# Fitting a minibinder to a branched-chain amino acid aminotransferase

This site on a Planococcaceae branched-chain amino acid aminotransferase poses a problem of mixed chemistry: its strands and loops set greasy patches among many carboxylates. A binder must cover the first without leaving the second buried and unpaired. All structures and binding effects here come from computation, not measurement.

Target: MLKKQMEQYITDNARANKIELFDFEKDYVEKHQLLPKGVTVAEKTFYSNVLERCDKETEELVATEARGFLTETVSYLKKHHNQFVYAESNIFEVIRIDAVALEFDEVFETYTALFGLKLQKKFGADIKTYLDNHLQGDGVKYSVMFSGEDGLWDVNFALDYMEGFNEAQSFEDIYMTIYRFVFNMLETIEIAQ

Starting binder: MSLRQQKYERWHLVRVAMYLQAFEEAIDFISDLSSSGPSNLEEQKDIYKKMYKEFLKNSGEKDREKVKEQIKEVKELLKELKEKVKELKK

The 90-residue binder lays helix 1 across the site, with helix 3 alongside. Each step makes swaps in the working design, the best binder so far.

## R4P, E9K and L13R

In silico, this variant's affinity declines relative to the working design. In helix 1, Arg4 pairs with target Glu52 and lies against Cys54, Phe84 and Tyr86; proline keeps none of this. Lys9 removes a like-charge clash with target Glu59 and Arg13 reaches Asp150 and Asp154, but these gains apparently do not compensate.

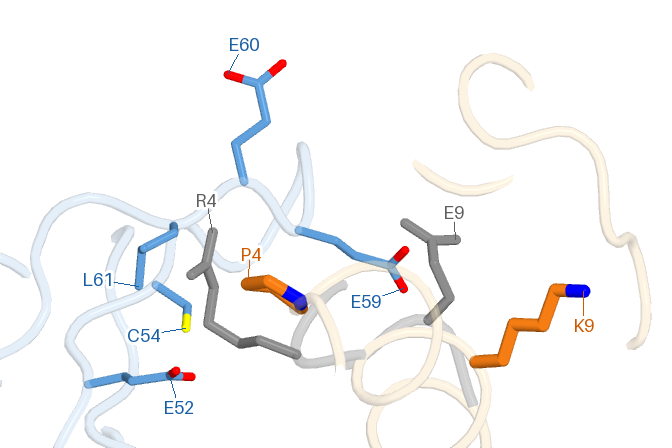
R4P and E9K near target Glu52, Cys54 and Glu59, with old side chains gray (overlaid on the new pose), new ones orange and target residues blue. Only one of the repeated predictions is pictured each time, with dashes for its possible hydrogen bonds; some don't hold up in repeat predictions, and the text doesn't count them.

## A17N, M18Y and K82V

The predicted effect on affinity is beneficial, and all three swaps enter the working design. Where Ala17 only grazes the target, asparagine hydrogen-bonds to Ser143 and rests on Met145. Tyr18 keeps most of methionine's packing and adds a hydrogen bond to the target's Val140 backbone. In helix 3, Val82 trades lysine's bond to the target's Val107 backbone for contact with Phe108. Any of these could contribute.

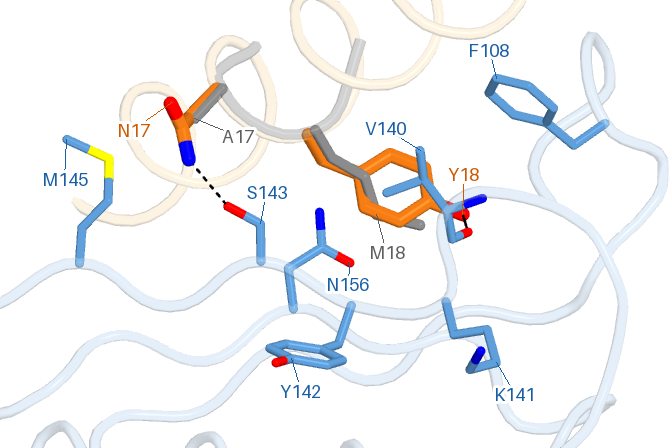
M18Y and A17N beside target Phe108, Val140, Ser143 and Met145.

## L13Y, Y19R and K79F

Given these swaps, the variant is expected to fall far short of the working design. The original Leu13, Tyr19 and Lys79 touch target Met145, Asp105 and Phe108, and Val107, respectively. The variant cannot be placed reliably, so its contacts offer no explanation.

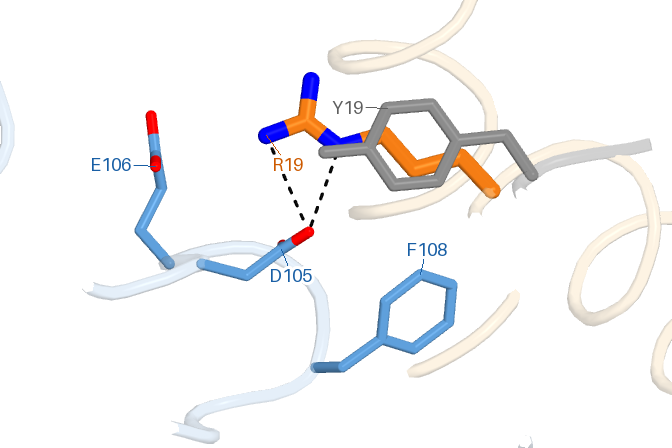
Y19R near target Asp105, Glu106 and Phe108.

## Y8F, R15W and K89D

Computed affinity drops sharply. Phe8 still lies on target Glu59 and Phe84 but lacks the hydroxyl that bonds to Glu103. Trp15 offers that same carboxylate a neutral hydrogen bond in place of arginine's salt bridge, so Glu103 is probably poorly compensated. Position 89 has no lasting contact in either form.

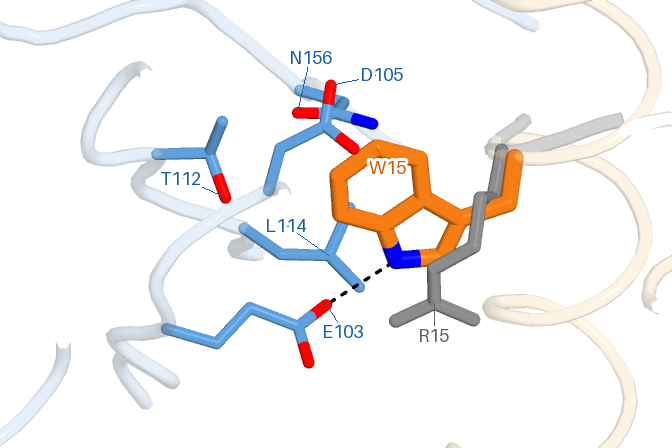
R15W beside target Glu103, Asp105 and Thr112.

## R4Q, Q21W and K75M

The modelled effect is strongly detrimental. Gln4 gives up arginine's salt bridge and aromatic neighbours, touching only target Leu61, and Met75 loses lysine's pairing with target Glu106. Trp21 moves from target Val140 onto Lys128 and the Tyr142 strand, which seems not to repay those losses.

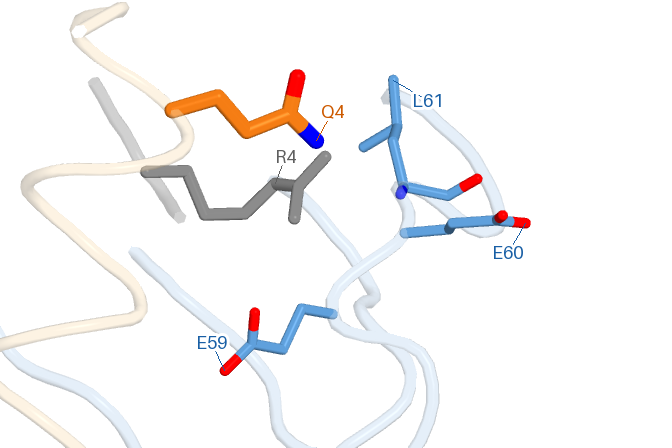
R4Q near target Glu59, Glu60 and Leu61, with the old binder overlaid on the new pose.

## Y8Q, V14I and K75R

This variant is expected to bind far less well than the working design. Gln8 loses the bond to target Glu103. Ile14 keeps target Asp154 and Asn156 but leaves the Ser143 to Met145 stretch, suggesting little room for an extra carbon. Arg75 preserves lysine's contacts.

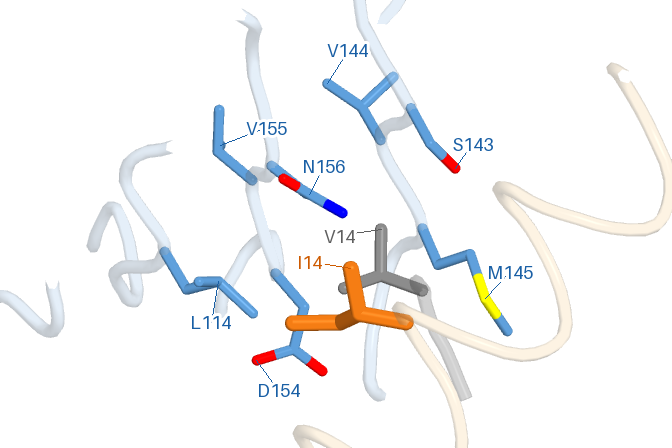
V14I among target Ser143, Met145, Asp154 and Asn156.

## R4W, Y18F and L78V

In silico, affinity falls steeply. Trp4 covers the same target patch as arginine but cannot pair with Glu52. Phe18 packs like tyrosine without bonding to the target's Val140 backbone, and the shorter Val78 no longer reaches Val107 or Phe108. Packing alone may be insufficient at positions 4 and 18.

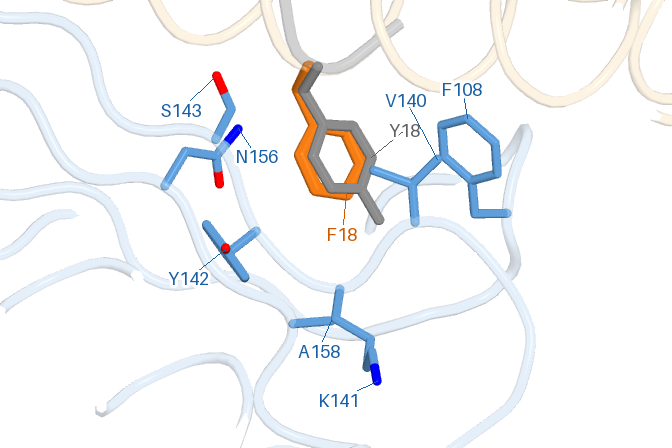
Y18F beside target Phe108, Val140, Tyr142 and Asn156.

## K7R, E25Q and I47Y

Essentially no effect on affinity is expected, and the working design stands. Arg7 retains lysine's salt bridge to target Glu88, adds one to Asp98 and hydrogen-bonds to Tyr86. Gln25 gains a bond to the target's Asp138 backbone, while position 47 in helix 2 stays off the interface. The contacts do not explain why nothing improves.

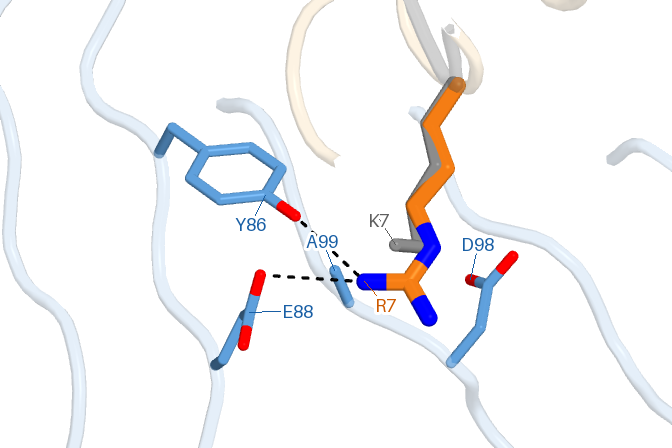
K7R among target Tyr86, Glu88, Asp98 and Ala99.

## Q5H, V14H and K62R

With these swaps, predicted binding falls well below the working design's. His14 hydrogen-bonds to target Asp154 and Asn156 but, like isoleucine, leaves the Ser143 strand, and binder Asn17 loses its bond there too. His5 gives up a bond to the target's Glu59 backbone, and Arg62, in a loop, drops the salt bridge to Glu149.

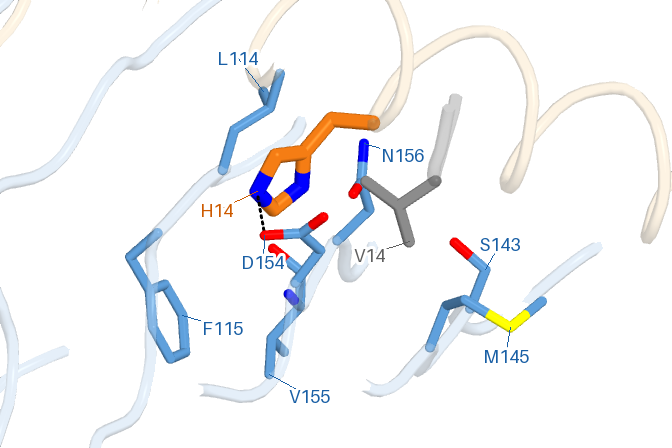
V14H near target Leu114, Asp154 and Asn156.

## K7R, K75Q and K86R

Computed affinity improves, and all three swaps are carried forward. Arg7 again engages target Tyr86, Glu88 and Asp98, as suits a broad guanidinium group. Gln75 keeps target Val107 but loses Glu106, and Arg86 lacks even lysine's faint contact with Glu109. Since K7R brought no net gain in different company, it cannot take the credit alone.

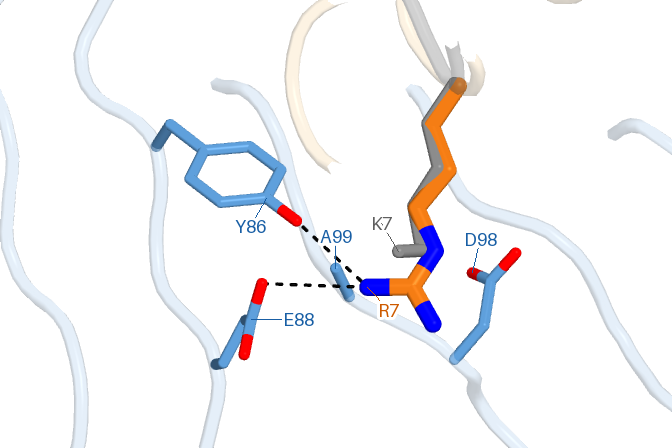
K7R with target Tyr86, Glu88, Asp98 and Ala99.

## Y8M, L13P and S36K

The predicted effect is a large loss of affinity. Met8 retains target Glu59 and Phe84 but loses Ala101 and the bond to Glu103. Pro13 still touches target Met145, though proline probably strains helix 1. Loop position 36 stays clear of the target.

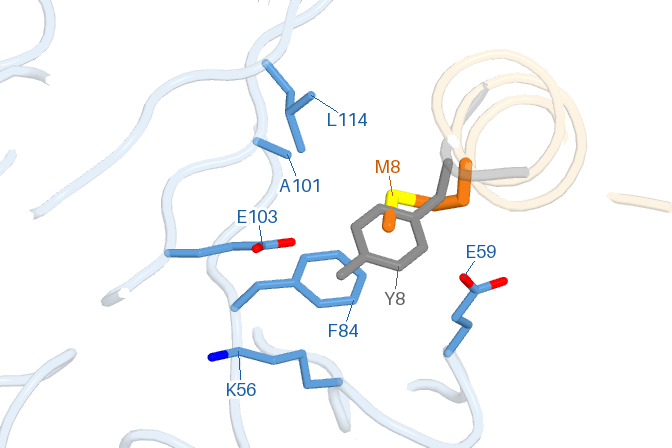
Y8M near target Glu59, Phe84, Ala101 and Glu103.

## Y8M, R10K and K50G

This variant is expected to trail the working design by a wide margin. Met8 again leaves target Glu103. Arg10 bridges target Asp98 and Asp154, whereas lysine pairs with Glu149 and Asp150, and binder Arg7 loses Tyr86 and Glu88. Position 50 makes no target contact, but glycine may loosen helix 2.

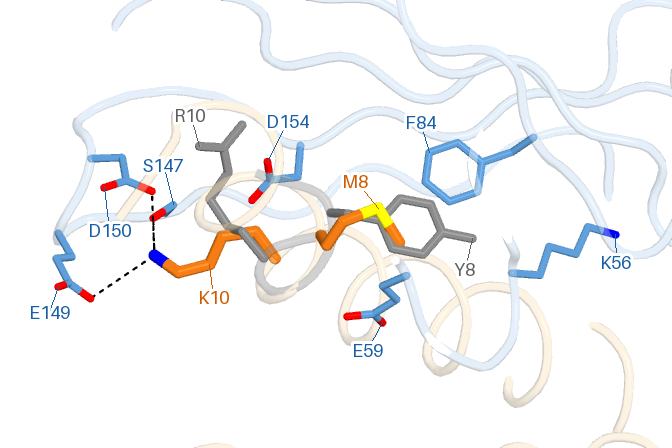
R10K and Y8M with target Glu59, Phe84, Glu149, Asp150 and Asp154.

## Y8M, R10K and Q21I

In silico, affinity declines. Met8 and Lys10 behave much as before, with lysine also bonding to target Ser147. Ile21 keeps target Val140 but loses glutamine's bond to Ser143. The milder loss than in the previous step could reflect either keeping Lys50 or adding Ile21.

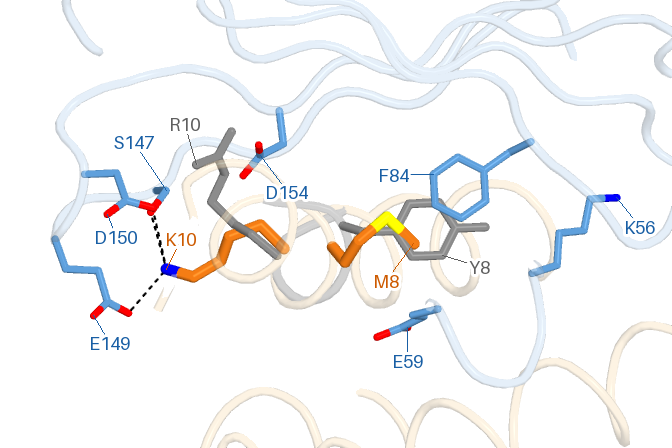
R10K and Y8M with target Phe84, Ser147, Glu149 and Asp150.

## R7F, R15H and Y18R

The modelled effect on affinity is severely detrimental. Phe7 finds hydrophobic contacts but forfeits the salt bridges to target Glu88 and Asp98. His15 replaces the Glu103 salt bridge with hydrogen bonds, and Arg18 keeps the Val140 backbone bond while losing target Tyr142. Weaker charge pairing is a plausible cause.

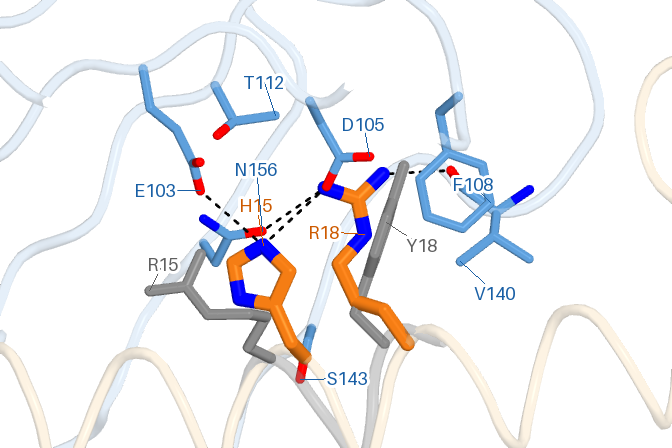
Y18R and R15H near target Glu103, Asp105, Phe108 and Val140.

## R4N, L13F and V82G

Given these swaps, much weaker binding is expected. Asn4 loses arginine's network and merely brushes target Glu59. Phe13 leaves target Met145, and Gly82 has no side chain to offer Phe108. Each swap removes contacts, so the cost may be shared.

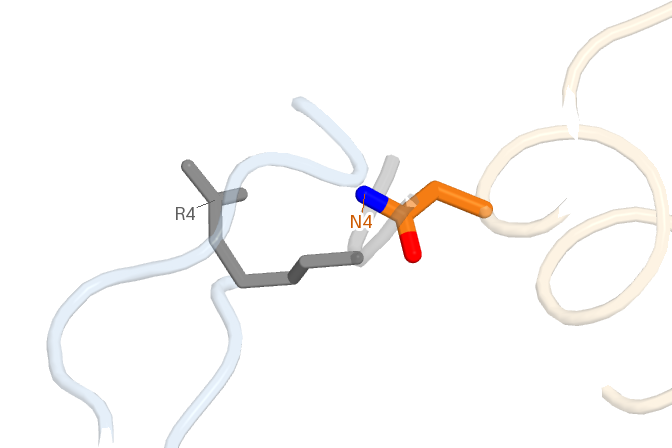
R4N with the old binder overlaid on the new pose and no target residue near enough to draw.

## E9N, R10Y and V14F

Computed affinity falls far below the working design's. The pose shifts, perhaps because Phe14 is too bulky for valine's place: it leaves the target's Ser143 strand for Leu114 and Phe115. Tyr10 loses the salt bridges to target Asp98 and Asp154. Asn9 relieves the repulsion with target Glu59 without rescuing the variant.

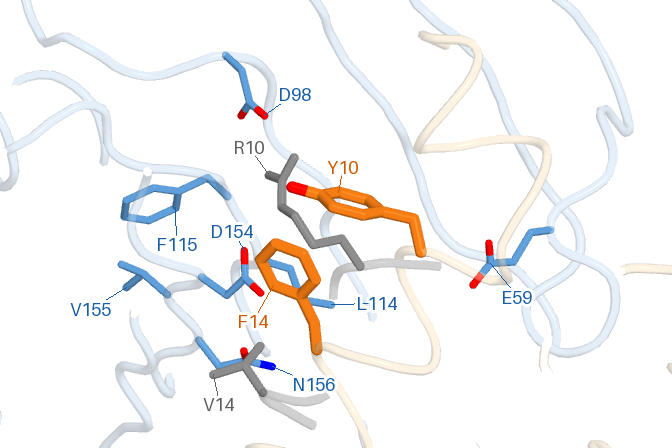
V14F and R10Y with target Glu59, Leu114, Phe115 and Asp154.

## Q75E, L78D and K89Y

The predicted effect is heavily detrimental. Glu75 and Asp78 lose their hold on target Val107, and Asp78 on Phe108 as well; carboxylates probably suit neither this greasy loop nor its acidic surroundings. Tyr89 loses the salt bridge that lysine makes here with target Asp138.

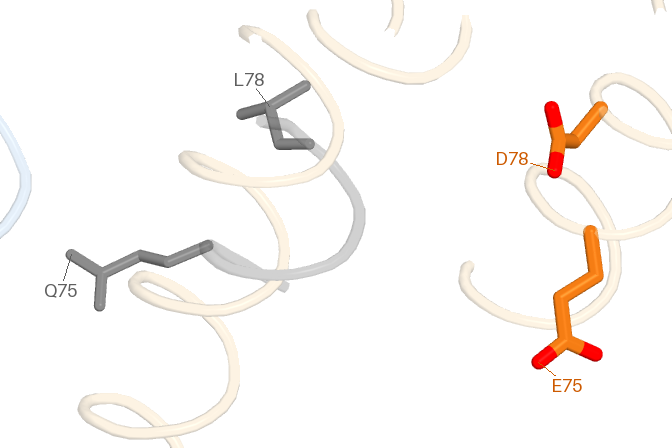
L78D and Q75E with the old binder overlaid on the new pose and no target residue near enough to draw.

## What the predictions favor

The best design carries K7R, A17N, M18Y, K75Q, K82V and K86R. It is predicted to bind far better than the starting binder, with a confidently modelled interface.

Final binder: MSLRQQRYERWHLVRVNYYLQAFEEAIDFISDLSSSGPSNLEEQKDIYKKMYKEFLKNSGEKDREKVKEQIKEVQELLKELVEKVRELKK

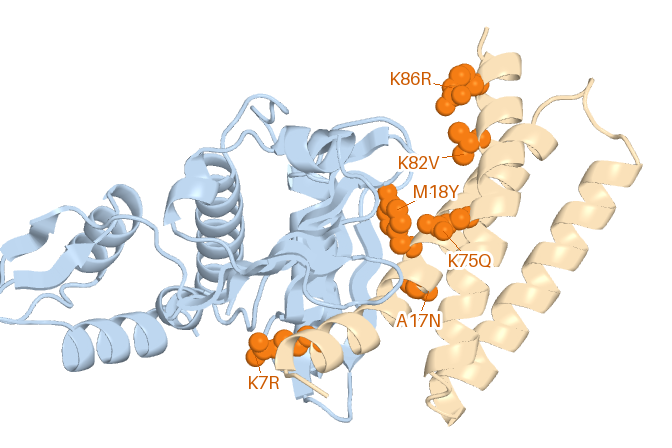
The final complex, with the target pale blue, the binder pale orange and side chains changed from the start as orange spheres.

Because swaps come in groups, preferences at single positions are inferences. Helix 1 carries most of the interface. The predictions favor arginines at binder positions 4, 7, 10 and 15, facing target Glu52, Glu88 and Asp98, Asp154, and Glu103, respectively. They favor tyrosines at 8 and 18, which both pack and hydrogen-bond, a compact valine at 14, leucine at 13 and asparagine at 17. Trp11, never varied, sits centrally against target Tyr86, Leu114 and Phe115. In helix 3, nonpolar Leu78 and Val82 cover the target's Val107 and Phe108 loop.

They disfavor removing those positive charges or tyrosine hydroxyls, enlarging position 14, placing acids against that loop, and putting proline or glycine into the helices.